The target is 4-hydroxybenzoyl-CoA thioesterase from Betaproteobacteria.

Target sequence: MDAKPDHCFEREVLVRFAHCDPAGIVFFPQYLVLFNGLVEDWFNDGLGIGYAHFVGERRCGLPIVKLDCEFKAPSRMGERLMLSLSVSRVGNSSITLQLRASAGGELRVLSTQVLVTTSLDSNKAIAIPEDLRRLL

Starting binder sequence: GDDDDEDLSRTELRFTFPDPALLSGNEEQQEELLKALKKQGFKDAEVKFDDDDDDEPILIVRFGRNPDNKDVIELLFEALLER

In silico complex, binder last:
């Protein structure tokens, strides 16, 4: 387990053809897909809470209700991006994440996302489950 | 604020592009995005570009319900690719 002292969870991804516009630059909404994958990896590998089980069996979701995203510099096909995630705030039903994409130490995308723990059966916010809260 | 424990009733996406070449903010693109959001049932959607910032255009998308992160991403792809 690669727990970081400052609670930063990281994964490297390859910028692929499918992520890019015809000029070979990442089309900006693709970063949202990459960050969603990072959140799932964080659950599975960082927190030890199986994401598929969290959604499918426990019927919990984590929809985004606020997102700020700054696209500081382009990323190109073939580059390796380091994606990182840290928790900056925990509310009653919400989790605020700081998300970054960088290459070679250069910051490419900086994002803040507020996620709300939600029942997928009622579609209403629920308090953060205790097992999740203890790990944040 | 930081007590935003609101449920799925409101979603705000804010995208900032320090290089304006990464996103054009013309009125035609705004109208197409709004049409795509309304077609998907997001009647309260608003898109604007911040007129007060000379250096960094901002795309702000607000809508009233976001039950699924996948739907938001799909909407952005549809609108921005001008389907």
């Amino acid at each position: 387990m690669d727990a970081k002292p400052d609670h930063c969870f990281e994964r490297e991804v390859l910028v692929r053809f499918a992520h890019c516009d015809p000029a070979g630059i990442v089309f900006f909404p693709q970063y949202l897909v990459l960050f969603n994958g990072l959140v799932e990896d964080w659950f599975n590998d960082g927190l030890g809470i199986g994401y598929a089980h969290f959604v499918g069996e426990r019927r919990c979701g984590l929809p985004i209700v606020k997102l700020d995203c700054e696209f500081k510099a382009p990323s190109r096909m073939g580059e390796r991006l380091m994606l990182s995630l840290s928790v900056s705030r925990v509310g009653n039903s919400s989790i605020t994440l700081q998300l970054r994409a960088s290459a070679g130490g250069e910051l490419r995308v900086l994002s803040t996302q507020v996620l709300v723990t939600t029942s997928l059966d009622s579609n209403k916010a629920i308090a953060i489950p205790e097992d999740l809260r203890r790990l944040l | 604020g930081d007590d935003d424990d609101e449920d799925l009733s409101r979603t705000e996406l804010r995208f900032t592009f320090p290089d304006p070449a990464l996103l054009s903010g013309n009125e035609e693109q705004q109208e197409e995005l709004l049409k795509a959001l309304k077609k998907q049932g997001f009647k309260d959607a608003e898109v604007k570009f911040d007129d007060d910032d000379d250096d960094e255009p901002i795309l702000i998308v607000r809508f009233g319900r976001n039950p699924d992160n996948k739907d938001v991403i799909e909407l952005l792809f549809e609108a921005l690719l001008e389907r």

All structures and effects on binding described here come from a prediction model, not from laboratory measurement.

## Round 1: E6A and P18E

Both positions lie in binder loops. E6 grazes target V116, while P18 rests against target E70, F71 and K72. With both substitutions, the design is more likely to bind, by the model, and becomes the parent.

A6 still only grazes V116. E18 gains a backbone hydrogen bond with F71, plausibly because it has the amide hydrogen that proline lacks, and a salt bridge with K72. These may outweigh its closeness to the like-charged E70, although neither substitution is tested alone.

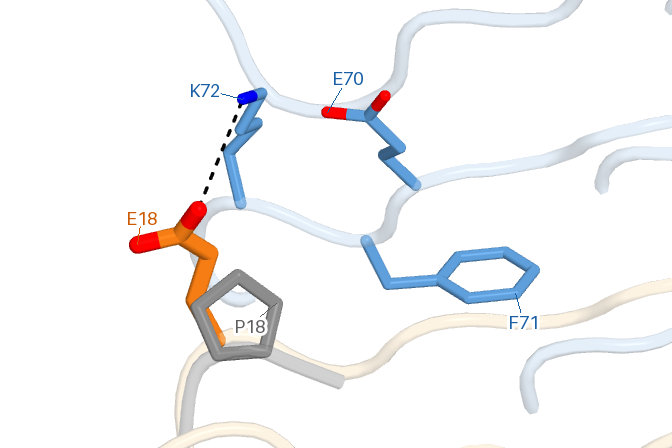
P18E beside target E70, F71 and K72, with the old side chain gray, the new one orange and target residues blue. Here and below, any dashes link polar atoms that lie close in one sampled model; only those that persist from model to model count as bonds in the text.

## Round 2: T16H and R83N

In the binder's first strand, T16 forms backbone hydrogen bonds with target C69 and F71 and leans on E70. R83, at the chain's end, has no lasting contact. The model finds this pair about as likely to bind as the parent, which is kept.

H16 preserves the threonine's contacts and adds a hydrogen bond to target D68, while N83 stays free. An extra polar bond may gain little when water can satisfy the same groups.

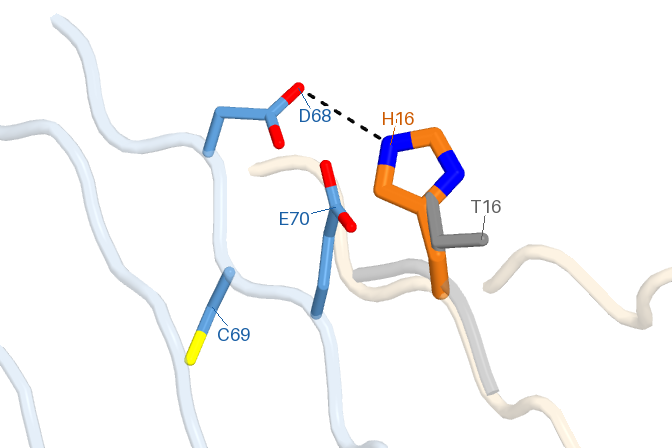
T16H with target D68, C69 and E70.

## Round 3: D3E

D3, in the binder's opening loop, makes no steady contact. Lengthening it to glutamate leaves the predicted likelihood of binding essentially unchanged, and the parent stays. E3 carries the same charge and likewise finds no regular partner.

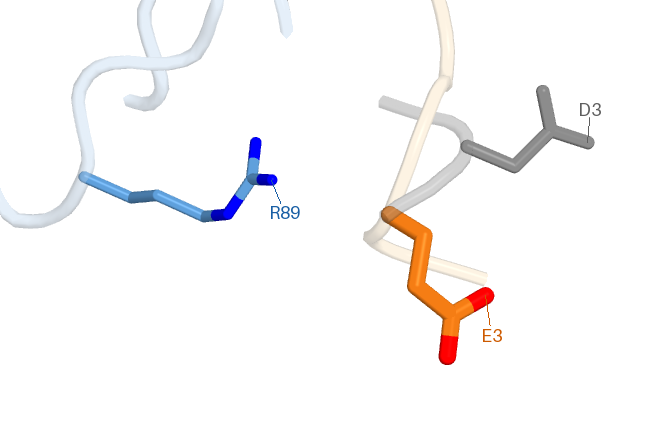
D3E with target R89.

## Round 4: F15L and F77I

Binder F15 reaches from the first strand to target F28, L32, L67, C69 and F71. F77, in the second helix, touches target V33. By the model, the variant is neither more nor less likely to bind, so it is set aside.

L15 retains only F28 and F71, but I77 adds P29. Binder D5 and L23 also meet target V114 and F28, respectively, so gains may be offsetting losses.

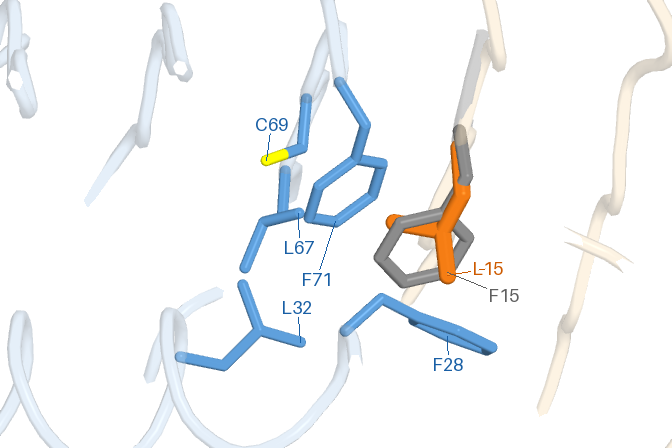
F15L among target F28, L32, L67, C69 and F71.

## Round 5: D4S and F77I

Binder loop residue D4 has no regular partner, and F77 lies against target V33. Binding is again predicted to be about as likely as before, and the parent is retained.

S4 remains unengaged, I77 touches P29 and V33, and binder L13 meets target L67. A branched aliphatic side chain seems an adequate substitute for the ring at 77.

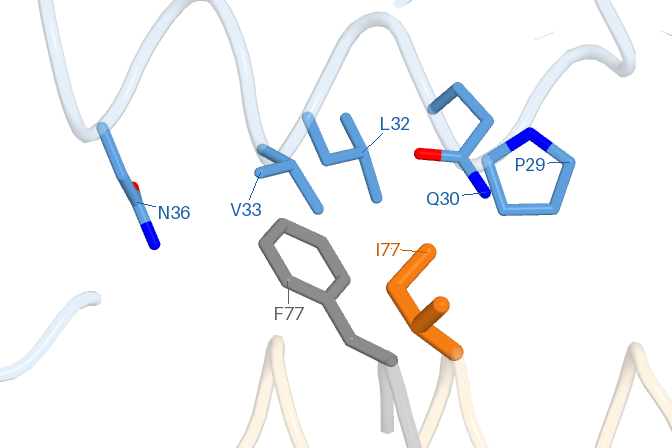
F77I near target P29, Q30, L32, V33 and N36.

## Round 6: R14K

Binder R14 pairs its backbone with target L67 and C69 and lays its side chain against D68. Lysine makes no appreciable difference to the modelled chance of binding and is not adopted.

K14 loses the D68 contact, and binder L80 leaves target P29, but the strand's hydrogen bonds survive. The backbone probably matters more here than the choice of basic side chain.

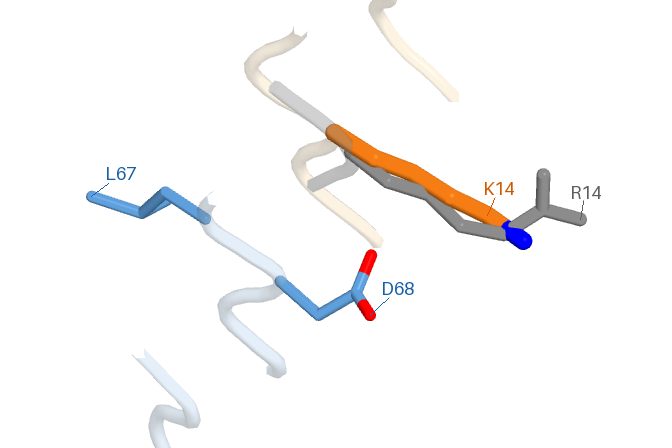
R14K beside target L67 and D68.

## Round 7: I73M

I73, in the binder's second helix, sits against target L32. The methionine variant is, by the model, about equally likely to bind, and the parent stands.

M73 keeps L32 and extends to N36 and I64. The cost of ordering a more flexible side chain may cancel the benefit of its reach.

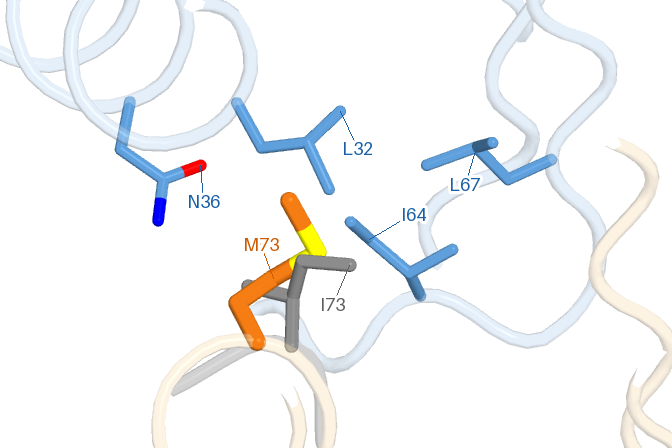
I73M with target L32, N36, I64 and L67.

## Round 8: L81D

Just past the second helix, binder L81 touches target F27. With aspartate there, the model sees binding as no more or less likely, and leucine is kept.

D81 has no lasting contact with the target. That this costs so little suggests that position 81 is peripheral.

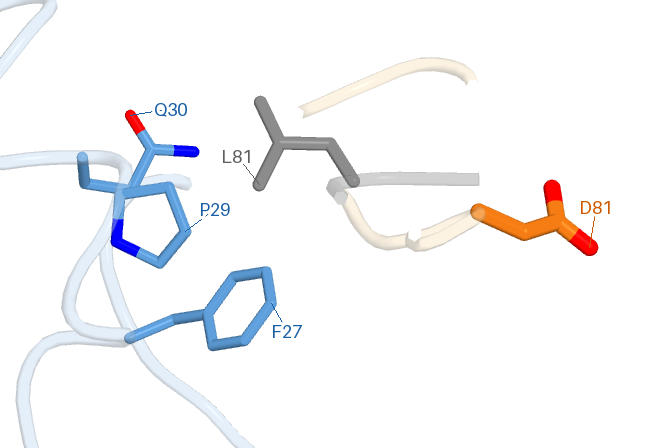
L81D near target F27, P29 and Q30.

## Round 9: L80F

Binder L80, near the end of the second helix, rests on target P29. Phenylalanine makes the design more likely to bind, according to the model, and is carried forward in the new parent.

F80 lies against target F27 and F28. A broad aromatic ring probably covers these neighboring rings better than leucine can, shielding nonpolar surface from water.

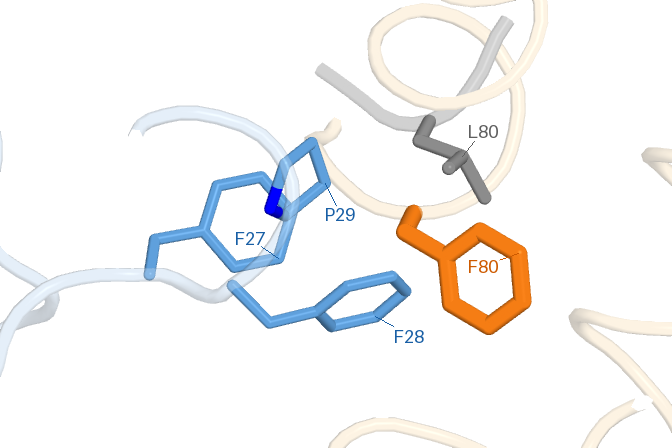
L80F with target F27, F28 and P29.

## Round 10: L8N and F80K

L8, in the binder's opening loop, nestles against target V116 and T118, while F80 covers F27 and F28. The model judges this variant far less likely to bind, and both substitutions are dropped.

N8 merely brushes target V65, T118, N123 and A125, and K80 holds F27 but loses F28. Polar side chains have replaced hydrophobic ones at separate sites, and either or both could explain the large decline.

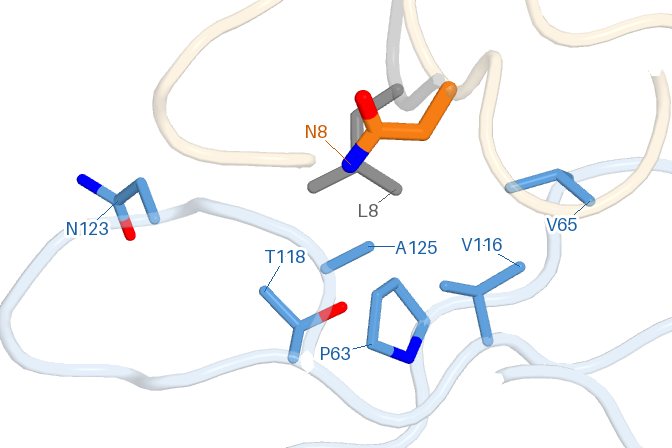
L8N among target P63, V65, V116, T118, N123 and A125.

## Round 11: D4T and F80S

Binder D4 has no steady partner, whereas F80 contacts target F27 and F28. Together the substitutions leave the design less likely to bind in the prediction, so the parent remains.

T4 stays free, and S80 touches only F27. Losing the ring is the more plausible cause, given round 9, although this pair does not isolate it.

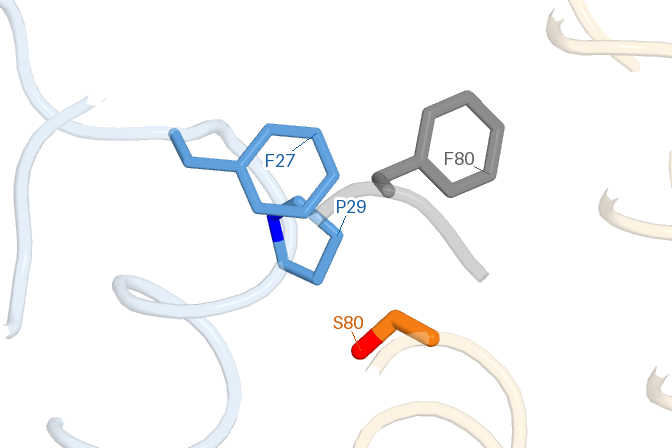
F80S with target F27 and P29, the old binder laid onto the new pose.

## Round 12: N66L

N66, in a binder loop before the second helix, makes no consistent contact with the target. By the model, leucine makes binding less likely, and it is discarded.

L66 finds no partner either, but binder L76 loses target P29. The contacts offer little explanation, though asparagine may help shape the loop that positions the helix.

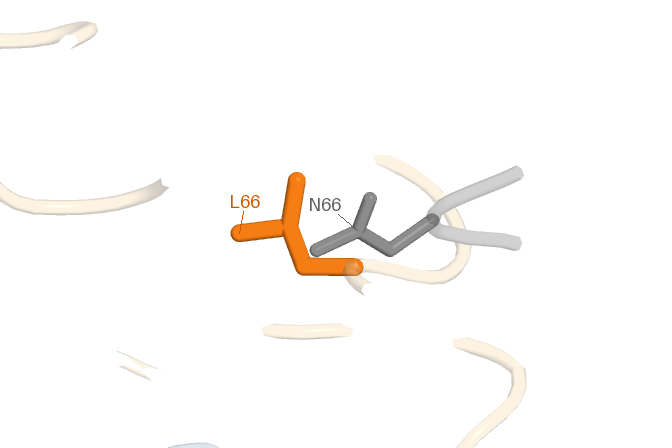
N66L, with no target residue close enough to be drawn.

## Round 13: A21Y

A21 sits in the loop after the binder's first strand, without a regular target contact. The tyrosine variant is less likely to bind, the model indicates, and alanine stays.

Y21 only skims the target's D21. This does not explain the decline, although the loop may accommodate a bulky ring poorly.

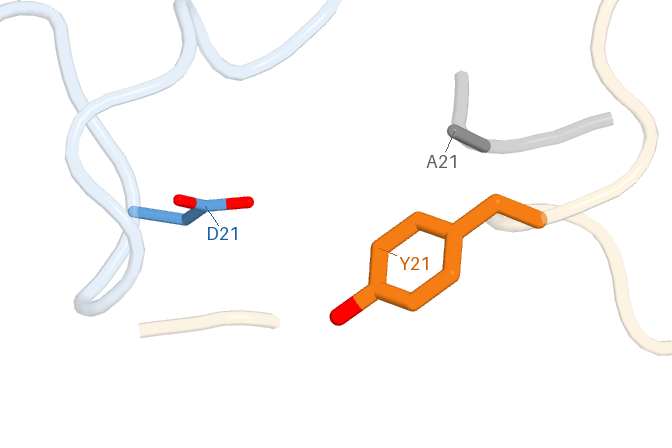
Binder substitution A21Y near target D21.

## Round 14: F15L

This substitution now comes alone, at the binder strand position that touches target F28, L32, L67, C69 and F71. The model rates the design less likely to bind, so F15 is retained.

L15 again reaches only F28 and F71, suggesting that it underfills this hydrophobic site. In round 4, the accompanying F77I or the different parent may have masked that cost.

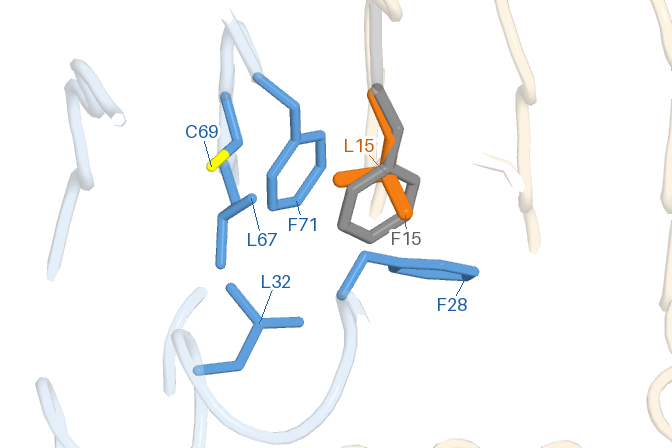
F15L with target F28, L32, L67, C69 and F71.

## Round 15: F77K

In the current parent, binder F77 spans target F27, P29, Q30 and V33. The predicted chance of binding hardly moves with lysine, and the parent is unchanged.

K77 keeps F27 and P29, perhaps using its hydrocarbon stem while its charge stays in water. Along with the isoleucine variants, this suggests that position 77 does not need a ring.

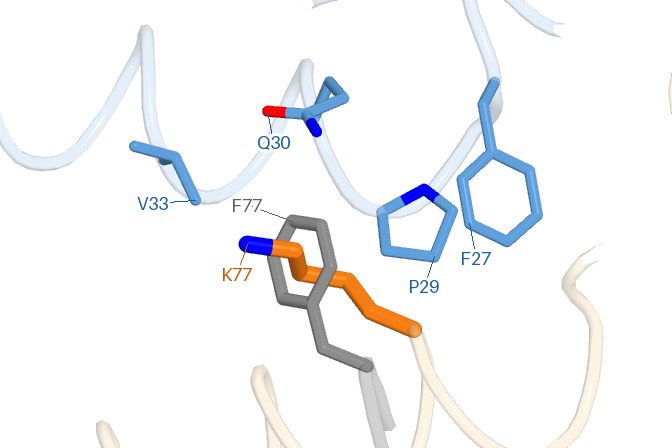
F77K beside target F27, P29, Q30 and V33.

## Round 16: N69M

Binder N69, early in the second helix, lightly touches target P63 and L120. With methionine the design is more likely to bind, by the model, and it takes over as parent.

M69 settles against target I64, and binder N66 now hydrogen bonds to that residue's backbone, although binder F77 loses target V33. A nonpolar side chain probably suits I64 better than an amide does, and may help seat the neighboring loop.

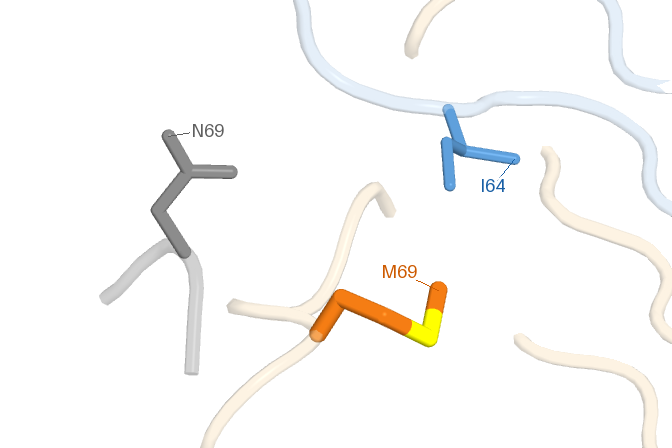
N69M with target I64, the old binder laid onto the new pose.

## Round 17: L13I and N66L

Binder strand residue L13 grazes target L67, and N66 hydrogen bonds to the backbone of target I64. The model makes binding far less likely for this pair, and neither substitution is kept.

I13 sits more firmly against L67, while L66 trades the hydrogen bond for contacts with target P63 and V65. Binder M69 and F77 gain target N36 and V33, respectively, but binder A6 loses target V116, and L8 loses T118 and K124. The missing bond and loosened opening loop may both contribute. N66L was unfavorable even before that bond appeared, and the share due to L13I is unknown.

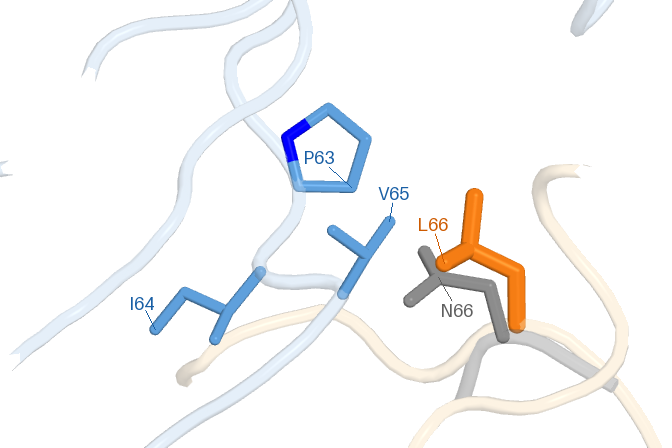
N66L with target P63, I64 and V65.

## Round 18: A21Y and V72L

Neither binder A21, in its loop, nor V72, in the second helix, has a steady target contact. The resulting design is much less likely to bind, by the model, and the parent is kept.

Y21 now rests on target I25, L72 remains away from the target, and binder L13 gains target L67. These contacts do not account for the large drop. A21Y was already unfavorable alone, and V72L may additionally disturb the binder's own packing.

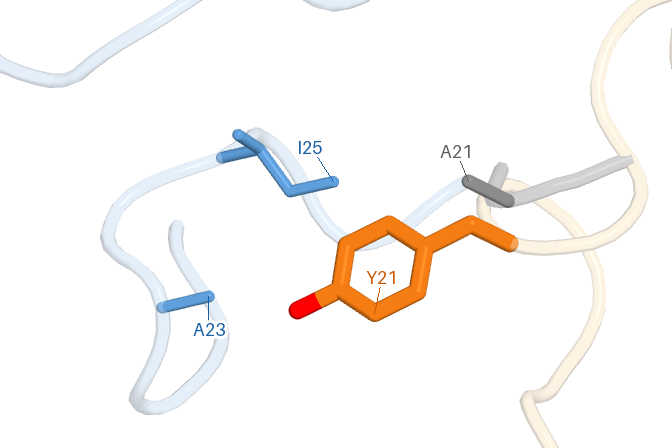
A21Y near target A23 and I25.

## The resulting design

The best design is the parent from round 16, carrying E6A, P18E, L80F and N69M. The model finds it far more likely to bind than the starting design and is confident in its interface.

Final binder sequence: GDDDDADLSRTELRFTFEDPALLSGNEEQQEELLKALKKQGFKDAEVKFDDDDDDEPILIVRFGRNPDMKDVIELLFEAFLER

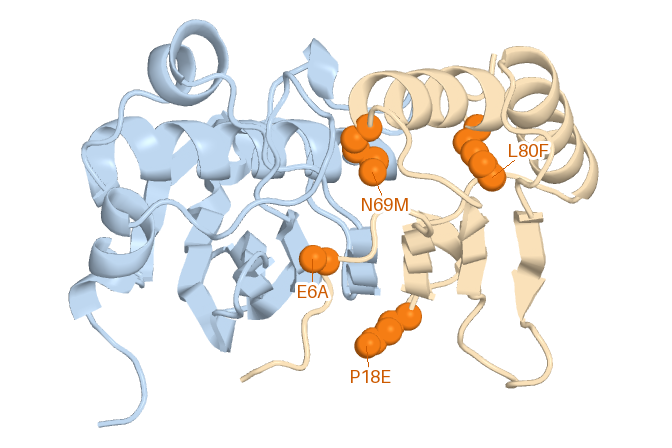
The whole final complex, with the target pale blue, the binder pale orange and side chains that differ from the start as orange spheres.

## What this target wants

The predictions favor a binder strand whose backbone, at positions 12, 14, 16 and 18, pairs with the target strand from V65 to F71. The side chains tried at 14 and 16 matter little. Position 15 prefers phenylalanine to leucine for the site around target L32, L67, C69 and F71, with binder F17 alongside on target F28 and F71. Glutamate at 18, adopted together with A6, supplies both a backbone bond and a charge partner for target K72.

The binder's second helix presents a hydrophobic face, with I73 and L76 in the middle. The clearest predicted gains come from methionine at 69, against target I64, and phenylalanine at 80, against target F27 and F28. Positions 77 and 81 each tolerate a charged residue. In the loops, the model favors keeping L8 against target V116 and T118, asparagine at 66 and a small residue at 21.

The predictions argue against leucine at 15 or 66, tyrosine at 21 and, on evidence from paired substitutions, polar side chains at 8 and 80. Added contacts alone do not reliably help, and even positions that lack a target partner can be costly to change.